# Designing an antibody Fv against ribosomal protein uL30

The target is large ribosomal subunit protein uL30 from Xanthomonadales.

Target sequence: MAKTKATAAKTIRVRLFKSINGCQERHRVSVRALGLRKLNDVRELVDSPSVRGLVNQVSYLVRIEESA

Starting Fv, numbered sequentially along each chain: VH: EVQLVQSGAEVKKPGSSVKVSCKASGGTFILLIISWVRQAPGQGLEWMGVIMPVNGETNYAQKFQGRVTITADESTSTAYMELSSLRSEDTAVYYCARLDVLKEYLDYWGQGTLVTVSS VL: NFMLTQPHSVSESPGKTVTISCTRSSGSIESNYLQWYQQRPGSAPTTVIYEYSNRPSGVPDRFSGSIDSSSNSASLTISGLKTEDEADYYCQSNESYDPPSVFGGGTKLTVL

The two are predicted to dock like this:
Amino acid sequence: MAKTKATAAKTIRVRLFKSINGCQERHRVSVRALGLRKLNDVRELVDSPSVRGLVNQVSYLVRIEESA
Amino acid sequence: EVQLVQSGAEVKKPGSSVKVSCKASGGTFILLIISWVRQAPGQGLEWMGVIMPVNGETNYAQKFQGRVTITADESTSTAYMELSSLRSEDTAVYYCARLDVLKEYLDYWGQGTLVTVSS
Amino acid sequence: NFMLTQPHSVSESPGKTVTISCTRSSGSIESNYLQWYQQRPGSAPTTVIYEYSNRPSGVPDRFSGSIDSSSNSASLTISGLKTEDEADYYCQSNESYDPPSVFGGGTKLTVL
Repeated sequence: MAKTKATAAKTIRVRLFKSINGCQERHRVSVRALGLRKLNDVRELVDSPSVRGLVNQVSYLVRIEESA
Repeated sequence: EVQLVQSGAEVKKPGSSVKVSCKASGGTFILLIISWVRQAPGQGLEWMGVIMPVNGETNYAQKFQGRVTITADESTSTAYMELSSLRSEDTAVYYCARLDVLKEYLDYWGQGTLVTVSS
Repeated sequence: NFMLTQPHSVSESPGKTVTISCTRSSGSIESNYLQWYQQRPGSAPTTVIYEYSNRPSGVPDRFSGSIDSSSNSASLTISGLKTEDEADYYCQSNESYDPPSVFGGGTKLTVL
């Protein structure tokens, strides 16, 4: 049985640095599911393999930044 | 396509808590923004709250603030809604539904879970 | 804090046209997208209109949505009424940037 995932121990900060206009629908869905809507939006996300996989899928639009 | 399957009907006493599950399939779970909506017998739809699995962020309707807790477990692809301090007026069918993040409407609904609070 | 007000019931004959209203009590209807949901007895709701006037795939074009900014209201119009359209209809909208947060009280459509 898998253990409960770490839910609040560590986060990553991500930024939408490029417009999603004209991107494939699945990539636009991925960006919106990260909570990013407008260019330069920033979100704190759970640092998990699945979240990092999602960010990596759209790495040409979204980058990980160090927390302030 | 996304499918949402909820836990079975429950009968509860006033003052207790209920926790309804909503198991998702047919998609990537962390992409699924899950809302909870209830409907008392013969009454209308009432929005309760929402969760974003990517960071666990929730928003609750003011009416339920302090009594509702919405959670998500990625390992089981399941969202949960827990309502505490139950009263007879909490008798309702409870639905989970996915918010379409591009079109911003509830496009996939669970089958509903009847919770009966006996007075 | 706002309310969406709908008539309690409407009725019309098969083949005719019915309009169900939804009036927003505060905040502009133009700034806050509005959806319409259909619910048949014993079933979960389904969406018939999103973002004022768009139909999801599979919803017949006899369902249409509109808004009237002067009355701060939305309308669901169903033409060519069929007996299968007999259902409860709910409008829904948000306050600002948040997820869906308010449903109207619902309208029972009877097709006689």

Every structure and outcome here is a computed prediction, and none has been measured.

## Trial 1

Q: VH Leu31, in CDR-H1, rests against target Ser30, Ala33 and Leu54. Does VH L31I make a better or a worse binder?

A: Neither; predicted binding stays comparable, and the starting design remains the incumbent. VH Ile31 loses target Ser30 but keeps Ala33 and Leu54, so either isomer seems to suit this nonpolar patch.

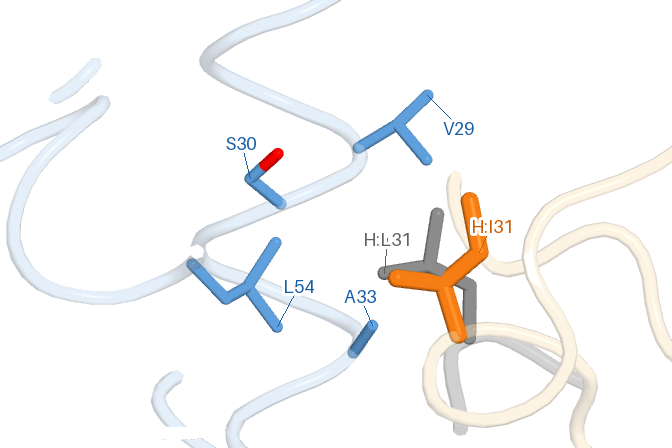
VH L31I, with the old side chain in gray, the new one in orange, and target Val29, Ser30, Ala33 and Leu54 in blue. Each close-up shows one of several predicted models, with close polar atoms joined by dashes; the text goes by what most predictions agree on, which may be fewer bonds.

## Trial 2

Q: VH Ile30, also in CDR-H1, touches target Ser50, Val51 and Leu54. Is VH I30V beneficial, detrimental or neutral?

A: Neutral in the prediction, so the incumbent stays. The shorter valine reaches only target Ser50, but VH Val54 picks up target Val51, which may compensate.

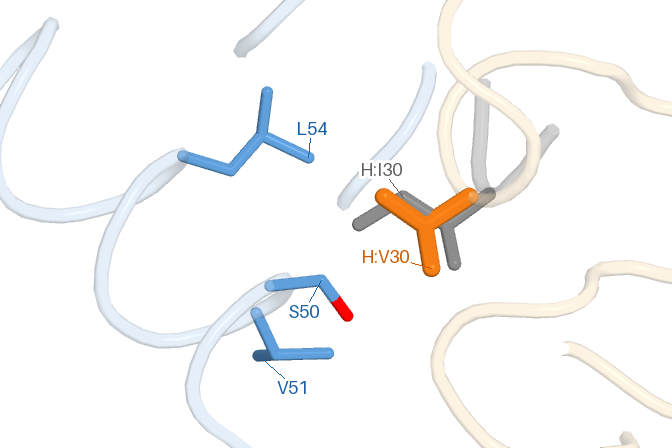
VH I30V beside target Ser50, Val51 and Leu54.

## Trial 3

Q: VH Ile30 covers the patch around target Val51. VH Val54, in CDR-H2, meets target Ala33, Leu34 and Leu45 and shares a backbone hydrogen bond with Val46. VH Glu104, in CDR-H3, forms salt bridges with target Arg32 and Arg37. Is binding preserved, improved or reduced after VH I30T, V54I and E104K?

A: Predicted binding is greatly reduced, and the incumbent stands. The variant cannot be placed reliably on the target. Lysine facing arginines suggests charge repulsion, although the other substitutions may contribute.

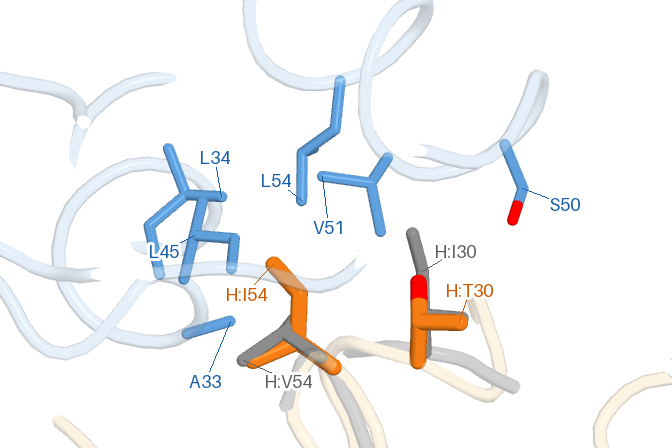
VH V54I and I30T laid onto the earlier design's pose, near target Ala33, Leu34, Leu45 and Val51.

## Trial 4

Q: VH Ile33 (CDR-H1) and VL Tyr97 (CDR-L3) make no lasting target contact, while VH Val54 lies against target Ala33, Leu34 and Leu45. What do VH I33F, VH V54A and VL Y97E mean for binding?

A: Enhanced binding is predicted, and this variant becomes the incumbent. VH Phe33 reaches target Ala33, as VH Leu31 shifts from that residue to target Val29. VH Ala54 gives up valine's packing but retains the backbone bond to target Val46, and VL Glu97 forms a salt bridge with target Lys38. The aromatic contact, the charge pair or reduced crowding could each explain the gain.

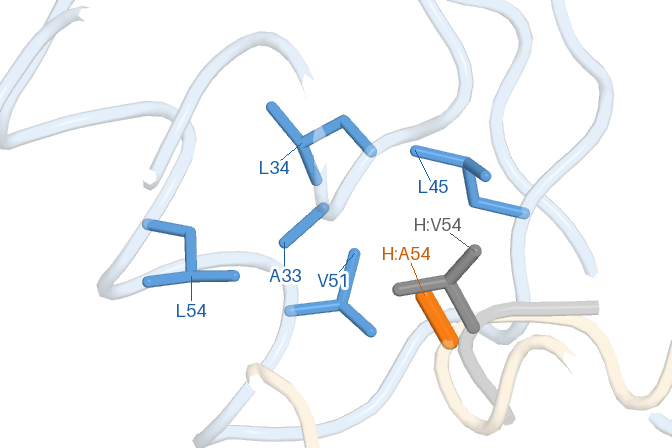
VH V54A beside target Ala33, Leu34, Leu45, Val51 and Leu54.

## Trial 5

Q: VH Asn55, in CDR-H2, touches target Leu45 and hydrogen-bonds to the backbone of target Glu44. Does VH N55L favor or disfavor binding?

A: It favors binding in the model and is carried forward. VH Leu55 nestles against target Leu34, Gly35 and Leu45, and its backbone bonds to target Lys5. Next door, VH Gly56 gains a backbone bond with target Ala6. Leucine probably suits this largely nonpolar surface better than an amide, and may help align the loop with the target's N-terminal segment.

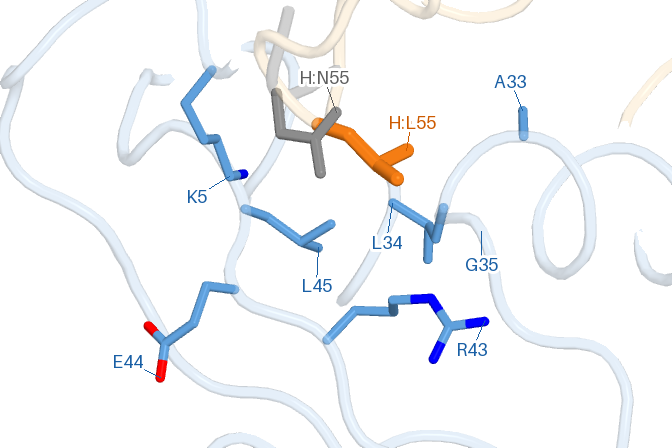
VH N55L among target Lys5, Leu34, Gly35, Glu44 and Leu45.

## Trial 6

Q: VH Ala54 bonds to the backbone of target Val46, and VH Leu55 covers the patch around target Leu45. VH Val101, in CDR-H3, touches target Val29 and Arg32, its backbone bonding to the latter. Do VH A54V, L55A and V101P improve, impair or maintain binding?

A: They likely impair it severely, so the incumbent holds. VH Val54 meets target Leu34, Leu45 and Val51, and VH Pro101 meets target Arg32 and Ala33, but VH Ala55 only grazes the surface. Losing leucine's packing is a plausible cause, though it is not tested alone.

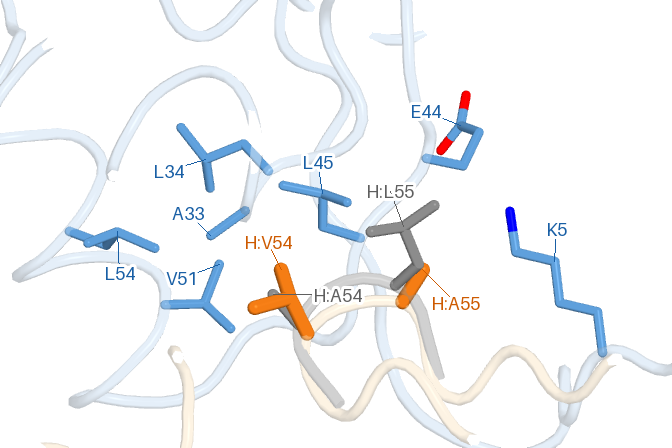
VH L55A and A54V near target Lys5, Leu34, Leu45 and Val51.

## Trial 7

Q: VH Leu31 contacts target Ser30, Ala33 and Leu54, VH Met52 in CDR-H2 has no stable target partner, and VH Val101 meets target Val29 and Arg32. Do VH L31T, M52F and V101P make a better or a worse binder?

A: A better one by prediction, and all three enter the incumbent. VH Thr31 keeps target Ala33 and Leu54, VH Pro101 rests on target Arg32 without the backbone bond, and VH Phe52 makes no persistent contact. VH Leu55 now also touches target Arg43. These contacts do not readily explain the gain; proline might help by stiffening CDR-H3.

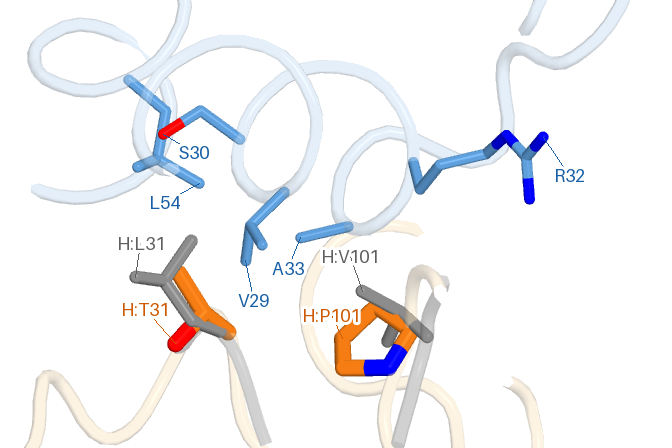
VH L31T and V101P beside target Val29, Ser30, Arg32, Ala33 and Leu54.

## Trial 8

Q: VH Thr58, in CDR-H2, hydrogen-bonds to the backbone of target Thr4 through both its backbone and its side chain. Which label fits VH T58A: beneficial, detrimental or neutral?

A: Neutral as computed, so threonine stays. Alanine preserves the backbone bond, VH Tyr60 gains contact with target Thr4, and VH Leu55 loses target Arg43. The threonine hydroxyl appears dispensable.

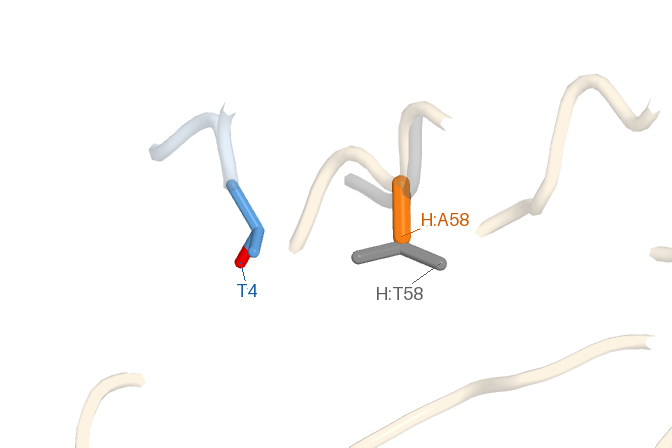
VH T58A beside target Thr4.

## Trial 9

Q: VH Ile30 sits on target Ser50 and Val51, VH Thr31 sits on target Ala33 and Leu54, and VL Ser101 in CDR-L3 brushes target Met1. Is binding preserved, improved or reduced following VH I30G, VH T31F and VL S101L?

A: Sharply reduced in the prediction, leaving the incumbent in place. No trustworthy arrangement emerges, so contacts cannot settle why. Glycine removes a nonpolar side chain, while phenylalanine may crowd a site that accepts leucine, isoleucine and threonine.

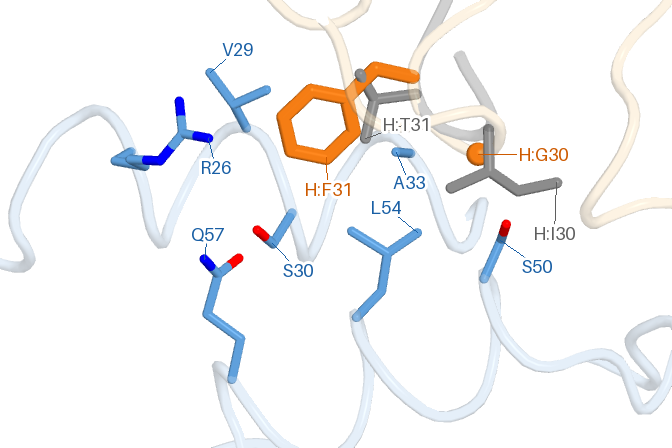
VH T31F and I30G near target Val29, Ala33, Ser50 and Leu54.

## Trial 10

Q: VH Asn59, in CDR-H2, lies against target Met1 and Lys3. In CDR-L3, VL Pro99 touches target Met1 and VL Ser101 skims it. What is the binding consequence of VH N59S with VL P99K and S101R?

A: Reduced binding is expected, and the incumbent is kept. None of the new residues holds a target contact. The backbone bonds from VH Leu55 to target Lys5 and from VH Tyr60 to target Ala2 also disappear, as does VH Gln65's contact with that alanine. A looser hold on the target's N-terminus seems to outweigh a new salt bridge between VL Glu97 and target Arg37.

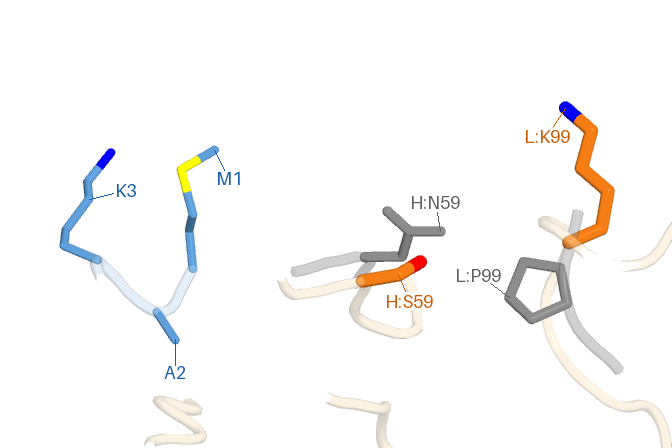
VH N59S and VL P99K beside target Met1, Ala2 and Lys3.

## Trial 11

Q: VH Ala54, Gly56 and Thr58 form backbone bonds with target Val46, Ala6 and Thr4, respectively. Do VH A54L, G56Q and T58N favor or disfavor binding?

A: They strongly disfavor modelled binding and are dropped. VH Leu54 reaches target Ala33, Val51 and Leu54, but VH Gln56 and Asn58 make only glancing contact. Those backbone bonds all vanish, along with the one from VH Leu55 to target Lys5. Added bulk, or the loss of glycine's flexibility, may pull CDR-H2 out of alignment.

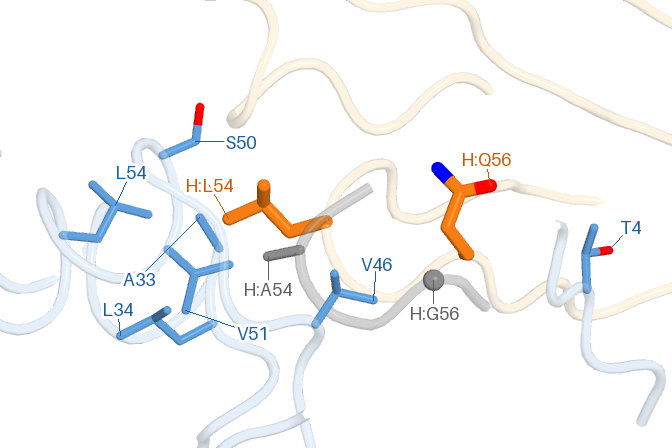
VH A54L and G56Q near target Thr4, Ala33, Val46, Val51 and Leu54.

## Trial 12

Q: VH Leu55 contacts target Lys5, Gly35, Arg43 and Leu45, and VH Thr58 bonds to target Thr4. VH Leu102, in CDR-H3, lies along a target helix at Glu25, Arg28, Val29 and Arg32. Would VH L55Y, T58R and L102H improve, impair or maintain binding?

A: They are predicted to impair it greatly, and the incumbent remains. VH Tyr55 still packs but loses the bond to target Lys5, VH Arg58 keeps only the backbone bond, and VH His102 retains just target Arg28 and Val29. The more polar histidine may cover the helix poorly, though its share of the loss is unknown.

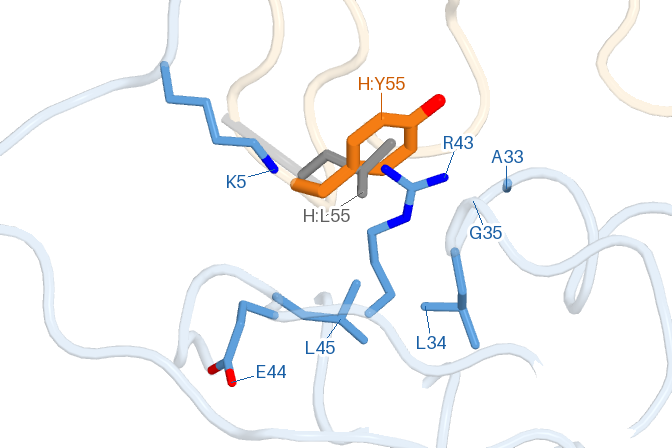
VH L55Y among target Lys5, Leu34, Gly35, Arg43 and Leu45.

## Trial 13

Q: VH Thr31 touches target Ala33 and Leu54, VH Leu55 covers the patch around target Leu45, and VH Thr58 pairs with target Thr4. Do VH T31L, L55A and T58A give a better or a worse binder?

A: A worse one in the model, so nothing is carried forward. VH Leu31 meets target Val29 and Leu54, and VH Ala58 keeps its backbone bond, but VH Ala55 scarcely reaches the target. Since VH T58A is neutral alone, suspicion falls on the lost VH Leu55 contacts, and possibly on VH T31L.

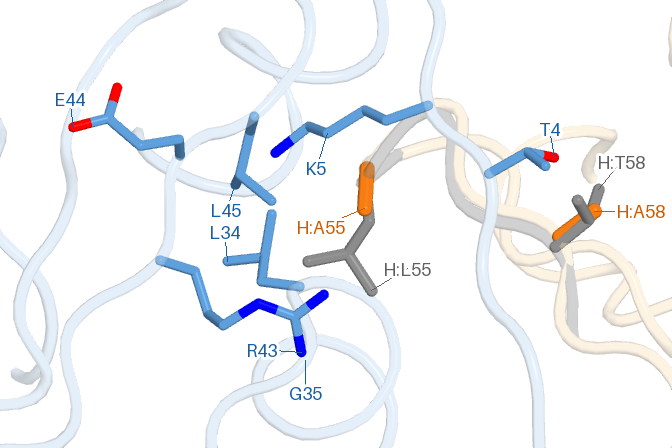
VH L55A and T58A near target Thr4, Lys5, Arg43 and Leu45.

## Trial 14

Q: VH Gly56 bonds to target Ala6, VH Leu102 covers the helix around target Val29, and VL Asp98 in CDR-L3 touches target Met1. Is combining VH G56D, VH L102F and VL D98N beneficial, detrimental or neutral?

A: Highly detrimental by prediction, and the incumbent is unchanged. There is no dependable complex to inspect. Aspartate could disturb the backbone pairing, or phenylalanine could fit the helix badly.

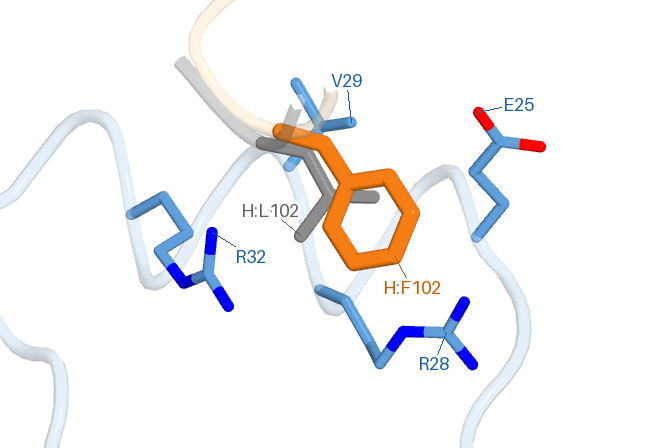
VH L102F beside target Glu25, Arg28, Val29 and Arg32.

## Trial 15

Q: VH Ala54 pairs with target Val46, VH Leu102 rests on the helix around target Val29, and VL Asp98 meets target Met1. Is binding preserved, improved or reduced after VH A54R, VH L102V and VL D98N?

A: Computed binding is much reduced, so the incumbent stays. The variant's placement is too uncertain to reveal contacts. Arginine may be too bulky and valine too short, and a cost from VL D98N cannot be excluded.

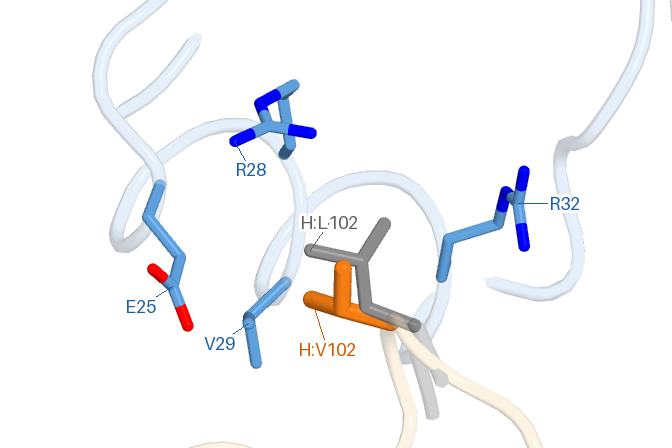
VH L102V laid onto the earlier design's pose, beside target Glu25, Arg28, Val29 and Arg32.

## What this target wants from a binder

The best design comes from trial 7 and carries VH L31T, I33F, M52F, V54A, N55L and V101P, plus VL Y97E. It is predicted to bind far better than the start, with a confidently modelled interface.

Final sequence: VH: EVQLVQSGAEVKKPGSSVKVSCKASGGTFITLFISWVRQAPGQGLEWMGVIFPALGETNYAQKFQGRVTITADESTSTAYMELSSLRSEDTAVYYCARLDPLKEYLDYWGQGTLVTVSS VL: NFMLTQPHSVSESPGKTVTISCTRSSGSIESNYLQWYQQRPGSAPTTVIYEYSNRPSGVPDRFSGSIDSSSNSASLTISGLKTEDEADYYCQSNESEDPPSVFGGGTKLTVL

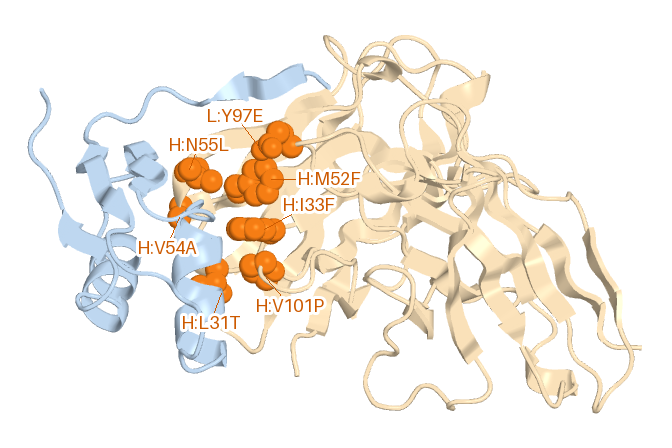
The final complex, with the target in pale blue, the binder in pale orange and side chains that differ from the start as orange spheres.

The predictions favor backbone pairing in and around CDR-H2, where VH Gly56, Thr58 and Tyr60 follow the target's N-terminal segment and VH Ala54 bonds to target Val46. Small residues appear to suit VH positions 54 and 56, while position 58 can spare its hydroxyl. VH position 55 favors leucine against target Leu45, the only gain traced to a single substitution. VH Trp47 and Asn59 join VL Asp98 and Pro99 around target Met1.

On the target's helices, the favored design has an aliphatic residue at VH position 30, a moderately sized one at 31, and VH Phe33 against target Ala33. VH Pro101 and Leu102 supply nonpolar packing around target Arg32, and acidic VH Glu104 pairs with target Arg32 and Arg37.

The predictions argue against bulk at VH 54 or 56, alanine at VH 55, glycine or threonine at VH 30, replacing VH Leu102, reversing the charge of VH Glu104, and placing basic residues near target Met1. Each warning comes from combined substitutions, so the blame on any one position remains an inference.